# A minibinder for glutathione transferase

Target, glutathione transferase: MTIVVHHLENSRSQRILWLLEELGLPYEIKRYERNPKTQKAPDSLKAIHPLGKSPMIEDDGEVIIETAVIAEYLVEKAGGKLGAPADKKGARLYNQFLHFAEGSMMPPLYGLLVVGRLGLLGLPARKPVGQMVTDLLVWLESELTNRDYFAGDQLTAADIMMSFPLEACQSRAGLDQRYPNLMAYLERIHARPQYQTALEKGGPYAYA

Starting binder: DTFTYQDQERFDDLIIEYEAKSDNVRNKAERGAGPVTKKDWDDYIEISRKTMELFGKFLRYLLSQD

Computed backbone of the complex, before any changes:
Amino acid sequence: MTIVVHHLENSRSQRILWLLEELGLPYEIKRYERNPKTQKAPDSLKAIHPLGKSPMIEDDGEVIIETAVIAEYLVEKAGGKLGAPADKKGARLYNQFLHFAEGSMMPPLYGLLVVGRLGLLGLPARKPVGQMVTDLLVWLESELTNRDYFAGDQLTAADIMMSFPLEACQSRAGLDQRYPNLMAYLERIHARPQYQTALEKGGPYAYA
Amino acid sequence: DTFTYQDQERFDDLIIEYEAKSDNVRNKAERGAGPVTKKDWDDYIEISRKTMELFGKFLRYLLSQD
Repeated sequence: MTIVVHHLENSRSQRILWLLEELGLPYEIKRYERNPKTQKAPDSLKAIHPLGKSPMIEDDGEVIIETAVIAEYLVEKAGGKLGAPADKKGARLYNQFLHFAEGSMMPPLYGLLVVGRLGLLGLPARKPVGQMVTDLLVWLESELTNRDYFAGDQLTAADIMMSFPLEACQSRAGLDQRYPNLMAYLERIHARPQYQTALEKGGPYAYA
Repeated sequence: DTFTYQDQERFDDLIIEYEAKSDNVRNKAERGAGPVTKKDWDDYIEISRKTMELFGKFLRYLLSQD
């Protein structure tokens, strides 16, 4: 059975395409477009899963949701490729950053998106929410002082997960050359042929 | 100090409506697309109030994340 990715353009599911390319797993893409006025995911995704949220995959008759869960499922299907390093410190870092992306980075990034959309109503929150993201970036920058990837010297699924919030930080949270380790990191992952192939297959993606 | 999935969905919808009502008033007042009616103002004020209430809930949730 071939894995089916229910892919929403310009979304978190782009990471799943990149992971599949890195793992060398065969897959098919079913594409979904956002409502052009509301930017919401289409209701047709609810035919796949009642929550109707991207990303979703289908494999062997099962629909799997939650990006980190999908990532771990695909790692296991690929025999552990891009999974946790064998050493205890690397495995802890892997699990930390596998969950950090959605648990710690995405909420304040959503906050900055909302601040921008609210115009004058959002201005009082801009500084405190922005400072939350700045504090995260300062810490993440220091984490990459002595290693090339978040869990060690090799790419893992933790890096797949971390790519989207960092790309969003470039777009709307001031990630730039003030953070040379993070910028070099993004350049490194973006230069990978598998990342480029996933961009070609995924269609529009504003964060690359 | 919670901001549930349902809260987030509701907030996303309110922001969309807020943007639409704000644009409607702006287009009429600044760009001559017609008179701003009492209903236009009432709708804009009401959506602004609802949006700010839920934004306050979101900020309380976000700032309690330590």

All structures and binding effects described here come from computed models of the complex, not from measurements.

## Charged and aromatic contacts

Problem: Binder Glu19 lies against target Arg117 and forms a salt bridge with it. What does Glu19→Lys do?

Solution: The substitution is predicted to diminish binding, and the mutant cannot be placed reliably on the target. Lysine probably turns an attraction into repulsion. The starting design remains the parent, the best design so far, from which each mutant is made.

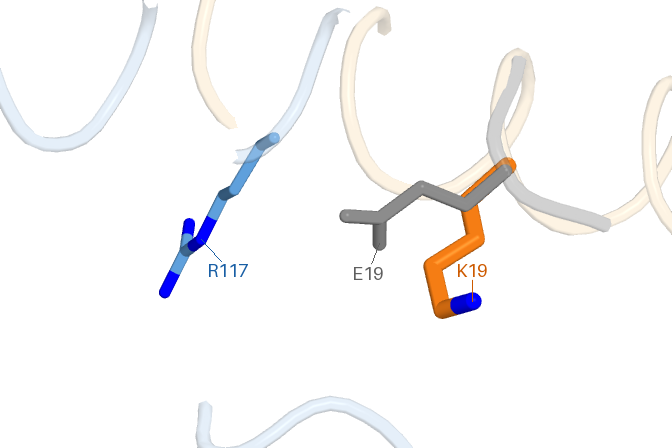
Glu19→Lys near target Arg117, with the old side chain gray, the new one orange and target residues blue. Throughout, dashed lines are the polar contacts of just the one model drawn; the text goes by what most predictions agree on, which may be fewer bonds.

Problem: Binder Phe58 rests on target Tyr110 and Gly111. How does Phe58→Ser fare?

Solution: It is computed to be strongly unfavorable, leaving no dependable bound arrangement. Serine is likely too small and polar to cover the surface that glycine leaves open.

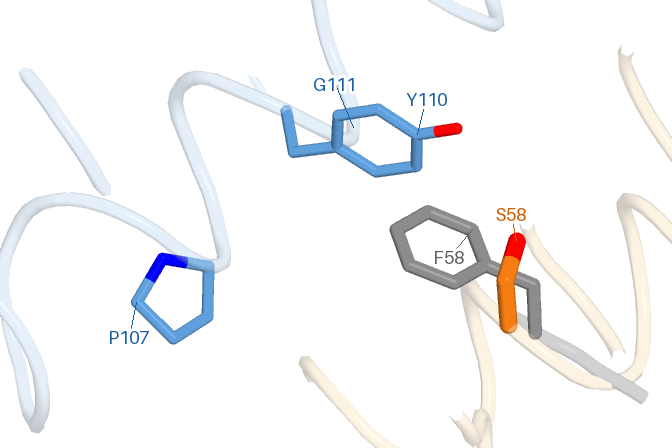
Phe58→Ser beside target Pro107, Tyr110 and Gly111.

Problem: Binder Gln8 touches target Tyr110, while binder Phe55 meets target Val114, Leu118 and Ala125. What follows from Gln8→Phe with Phe55→Tyr?

Solution: The pair is predicted to diminish binding sharply, and placement becomes uncertain. Burying a hydroxyl among nonpolar groups may be costly, though this mutant cannot separate the two substitutions.

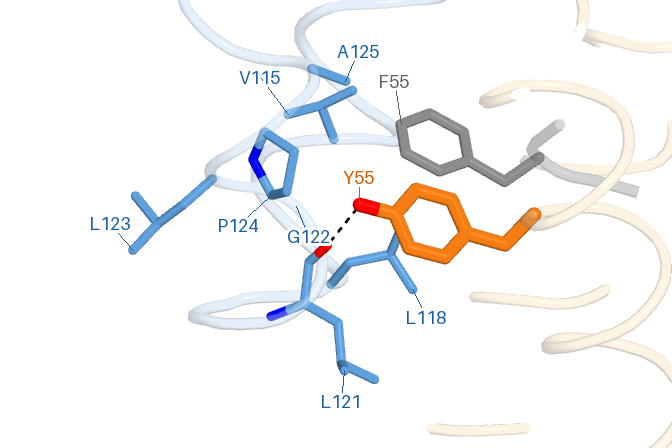
Phe55→Tyr among target Val115, Leu118, Leu121 and Ala125.

Problem: Early in helix 1, binder Tyr5 leans on target Leu51 and Lys53. What about Tyr5→Asp?

Solution: This is computed to be highly unfavorable, with no convincing docked model. Aspartate could attract the lysine, but apparently cannot replace the ring's broad packing surface.

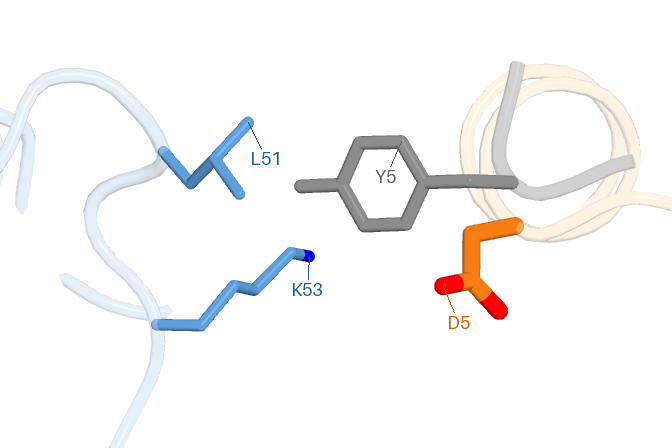
Tyr5→Asp, overlaid on the parent's pose, near target Leu51 and Lys53.

Problem: Binder Phe11 contacts target Tyr110 and Val114, and binder Ile16 contacts target Thr38 and Lys40. What do Phe11→Ser and Ile16→Lys do together?

Solution: They are predicted to diminish binding greatly, and the binder's position is unresolved. Lost nonpolar packing and repulsion from target Lys40 are both plausible causes.

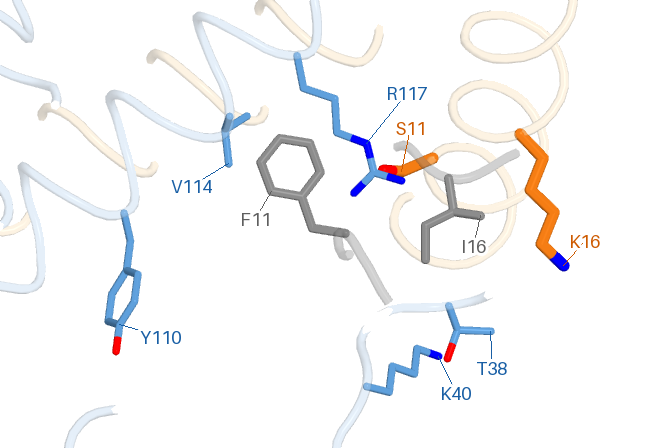
Phe11→Ser and Ile16→Lys with target Thr38, Lys40, Tyr110, Val114 and Arg117.

## The binder's tail and the target's Lys40 loop

Problem: Binder Leu63 grazes target Met132, and the binder's terminal Asp66 has no consistent partner. What comes of Leu63→Lys with Asp66→Gln?

Solution: The mutant is computed to be strongly favorable and becomes the parent. Gln66 now lies against target Met132, while Lys63 only brushes it. A neutral amide may suit methionine better than a carboxylate does, but either substitution could contribute.

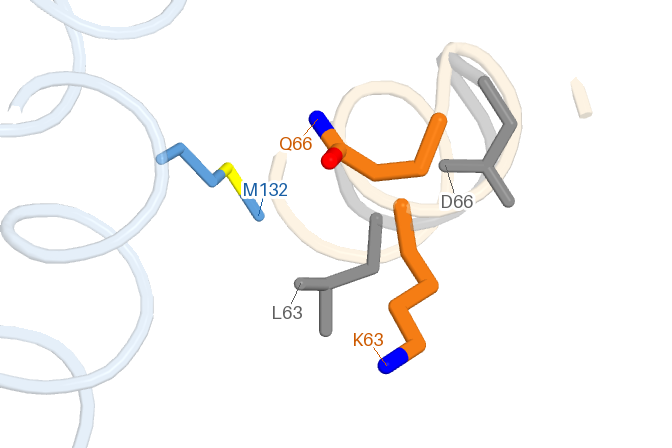
Leu63→Lys and Asp66→Gln near target Met132.

Problem: Binder Asp13 forms a salt bridge with target Lys40, and binder Phe58 covers target Tyr110 and Gly111. How do Asp13→Glu and Phe58→Trp fare?

Solution: Together they are computed to be unfavorable. Trp58 keeps the same partners, but Glu13 loses the bridge. Binder Lys63 settles onto target Met132, while binder Gln8 leaves target Tyr110. Either larger side chain may disturb the fit.

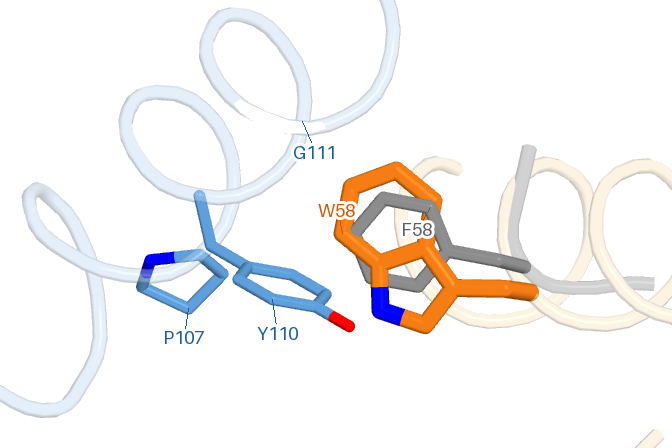
Phe58→Trp beside target Pro107, Tyr110 and Gly111.

Problem: Binder Asp13 and Glu19 pair with target Lys40 and Arg117, respectively. What happens with Asp13→Pro and Glu19→Asp?

Solution: They are predicted to diminish binding severely. Both salt bridges fade to glancing contacts, and binder Gln8 loses target Tyr110. Proline removes a charge and may distort helix 1, while aspartate probably lacks the reach.

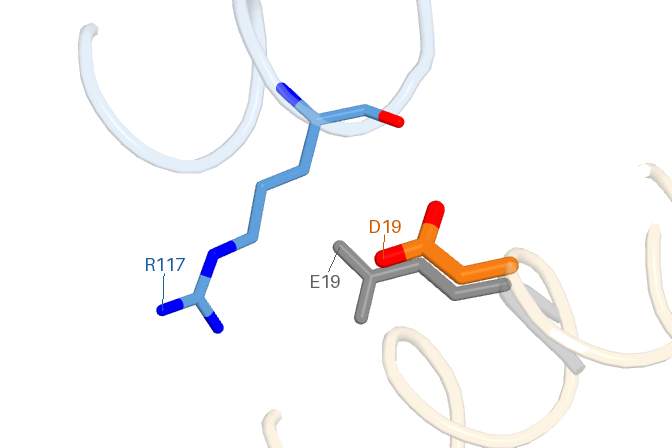
Glu19→Asp near target Arg117.

## Along the target helix from Tyr110 to Leu121

Problem: Binder Ile15 sits against target Val114 and Arg117, while binder Ser22 makes no lasting contact. What do Ile15→Leu and Ser22→Arg bring?

Solution: They are predicted to boost binding, and both are carried forward. Leu15 retains the old partners and, like binder Met52, gains target Leu118. Arg22 hydrogen-bonds to the backbone of target Arg117. The gain may reflect the packing, the bond or both.

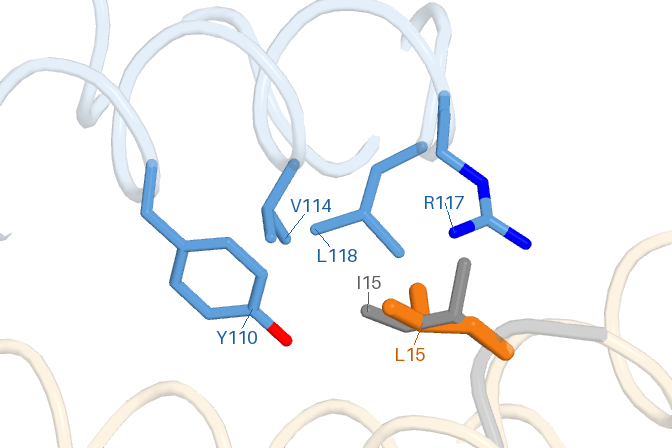
Ile15→Leu with target Tyr110, Val114, Arg117 and Leu118.

Problem: Binder Phe11 spans target Tyr110 and Val114. What is the effect of Phe11→Leu?

Solution: It is predicted to boost binding markedly, giving a new parent. Leu11 keeps only target Tyr110, so the contacts do not explain the gain. Perhaps a smaller nonpolar side chain lets its neighbors seat better.

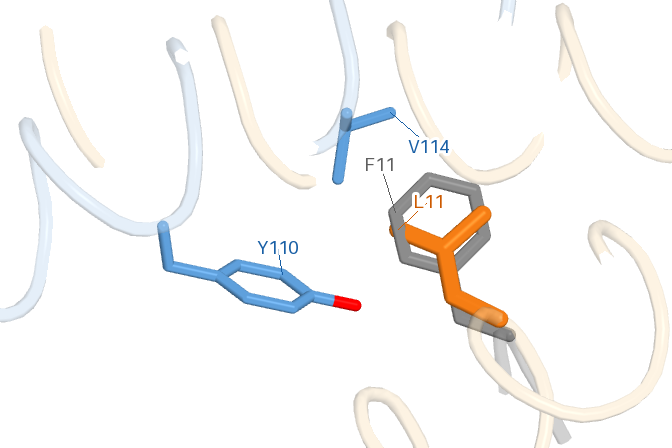
Phe11→Leu beside target Tyr110 and Val114.

Problem: In this parent, binder Phe55 nestles among target Val114, Val115, Leu118 and Ala125. How does Phe55→Pro compare?

Solution: It is computed to be very unfavorable. Pro55 retains only target Leu118, although binder Leu11 picks up target Val114. Proline likely underfills the site and strains helix 2.

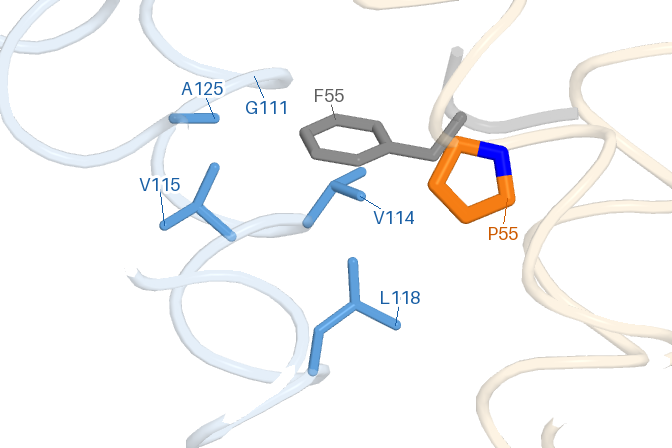
Phe55→Pro among target Gly111, Val114, Val115, Leu118 and Ala125.

Problem: Binder Tyr18 lies on target Leu118 and Leu121, hydrogen-bonding to the former's backbone. Binder Asp43 has no regular target partner. What about Tyr18→Phe with Asp43→Glu?

Solution: Predicted binding is essentially unchanged, so the parent stays. Phe18 keeps both leucine contacts and Glu43 gains none, suggesting that the ring matters more than its hydroxyl.

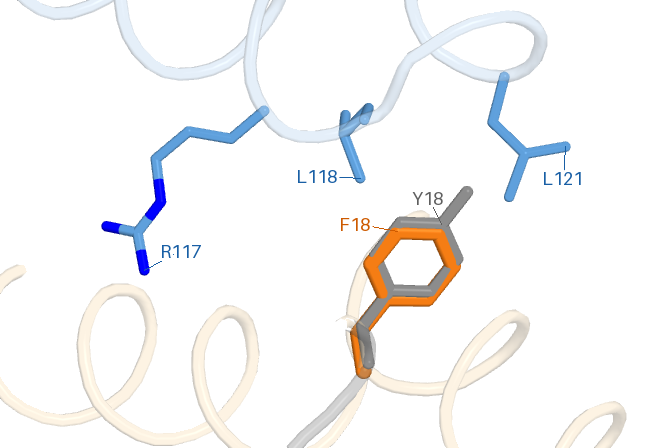
Tyr18→Phe near target Arg117, Leu118 and Leu121.

Problem: Binder Gln8 touches target Tyr110. What does Gln8→Phe do alone?

Solution: It is computed to be neutral and is not kept. Phe8 meets the same tyrosine. This points to Phe55→Tyr as the likelier cause of the earlier pair's loss, although the parent was different then.

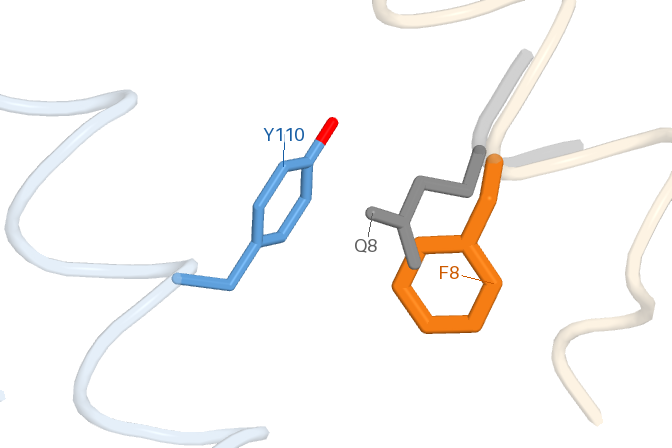
Gln8→Phe beside target Tyr110.

Problem: Binder Asp12 hydrogen-bonds to target Tyr110, and binder Glu19 pairs with target Arg117. What follows from Asp12→Val and Glu19→Gln?

Solution: The combination is predicted to diminish binding. Val12 rests on target Lys40 instead, Gln19 disengages, and binder Gln8 loses target Tyr110. The new packing probably cannot repay the lost polar interactions.

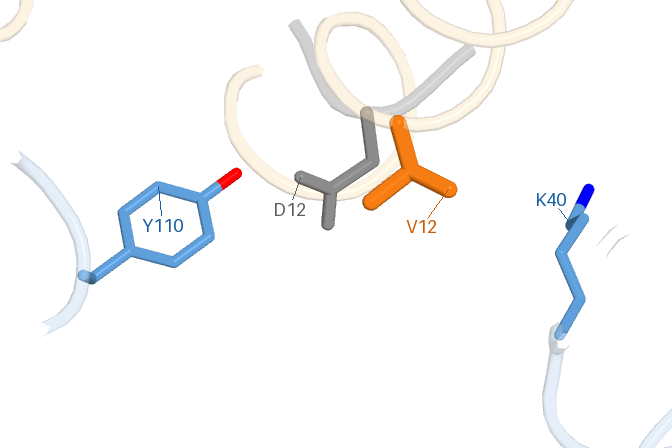
Asp12→Val near target Lys40 and Tyr110.

Problem: Binder Tyr18 engages target Leu118 and Leu121, and binder Leu59 touches target Ala125. How do Tyr18→Glu and Leu59→Ala fare?

Solution: This mutant is computed to be unfavorable. Glu18 merely skims target Arg117 and both leucines, while Ala59 loses contact. Reduced nonpolar coverage at either site could be responsible.

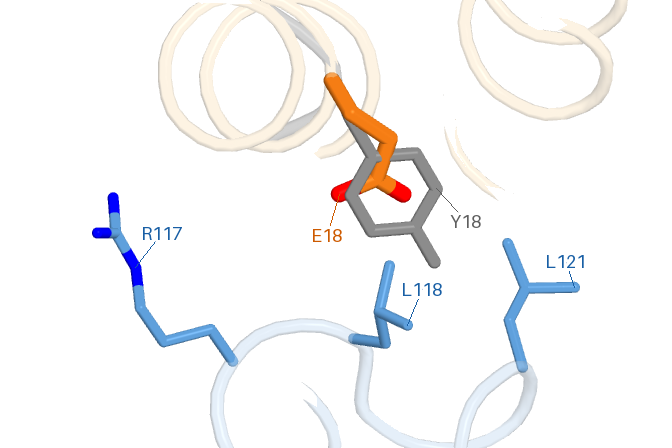
Tyr18→Glu near target Arg117, Leu118 and Leu121.

## Polar and nonpolar contacts on both binder helices

Problem: Binder Asp12 bonds to target Tyr110, and binder Ile16 lies against target Thr38 and Lys40. What results from Asp12→Asn with Ile16→Asp?

Solution: Predicted binding stays about level, and the parent is retained. Asn12 keeps the hydrogen bond and adds packing against the tyrosine. Asp16 forms salt bridges with target Lys40 and Arg117, which may just offset losing isoleucine's packing.

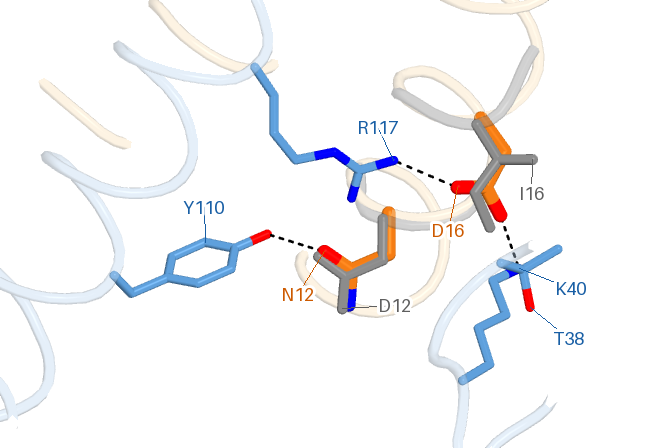
Asp12→Asn and Ile16→Asp with target Thr38, Lys40, Tyr110 and Arg117.

Problem: Binder Arg22 bonds to the backbone of target Arg117, and binder Phe58 covers target Tyr110 and Gly111. What do Arg22→Lys and Phe58→Glu do?

Solution: They are predicted to diminish binding steeply, yielding no trustworthy complex. Given the result of Phe58→Ser, losing the ring is the likelier cause, though Lys22 may contribute.

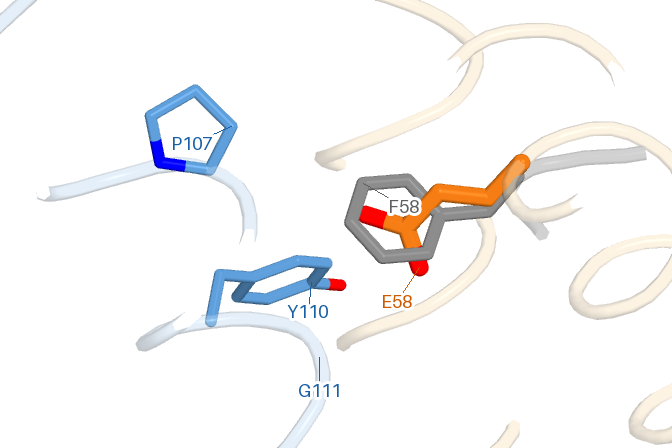
Phe58→Glu, overlaid on the parent's pose, beside target Pro107, Tyr110 and Gly111.

Problem: Binder Asn27 has no persistent target contact, while binder Met52 reaches target Leu118 and Leu121. What about Asn27→Asp with Met52→Leu?

Solution: The pair is computed to be neutral and is not adopted. Asp27 gains no partner, and Leu52 keeps only target Leu121, so the second leucine contact seems dispensable.

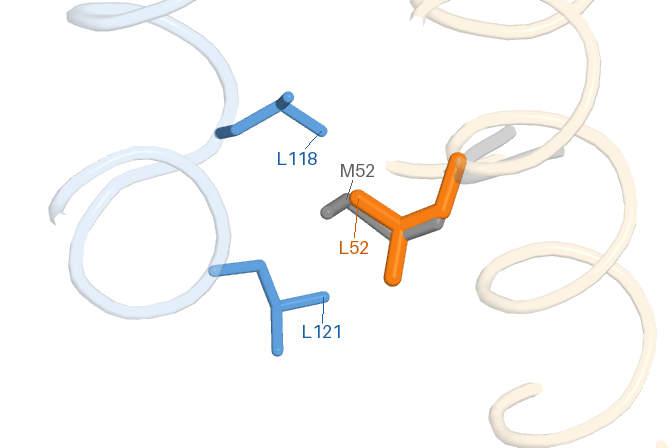
Met52→Leu near target Leu118 and Leu121.

## The whole interface

The best design overall carries Phe11→Leu, Ile15→Leu, Ser22→Arg, Leu63→Lys and Asp66→Gln. Together they are predicted to boost binding greatly over the start, with a confidently modelled interface.

Final binder: DTFTYQDQERLDDLLIEYEAKRDNVRNKAERGAGPVTKKDWDDYIEISRKTMELFGKFLRYLKSQQ

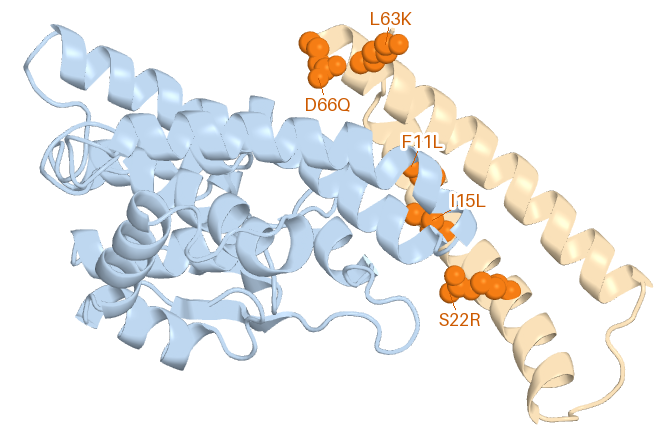
The final complex, with the target pale blue, the binder pale orange and side chains that differ from the start as orange spheres.

The predictions favor nonpolar coverage of the target's helical surface. On binder helix 2, that means phenylalanine at 55 and 58, supported by Met52, Leu59 and Leu62, the last contacting target Pro107, Pro108, Val129 and Met132. On helix 1, they favor leucine at 11, Leu15 together with Arg22, a ring at 18, and Tyr5 against target Leu51 and Lys53.

Among the binder's polar positions, the models prefer a hydrogen-bonding side chain at 12 for target Tyr110, Asp13 for target Lys40, Glu19 for target Arg117, and Lys63 together with Gln66 near target Met132. They disfavor proline within the helices, small or charged replacements for the interface rings, and positive charge at 19. Combined substitutions also suggest avoiding tyrosine at 55 and changes in the length of the salt-bridging acids.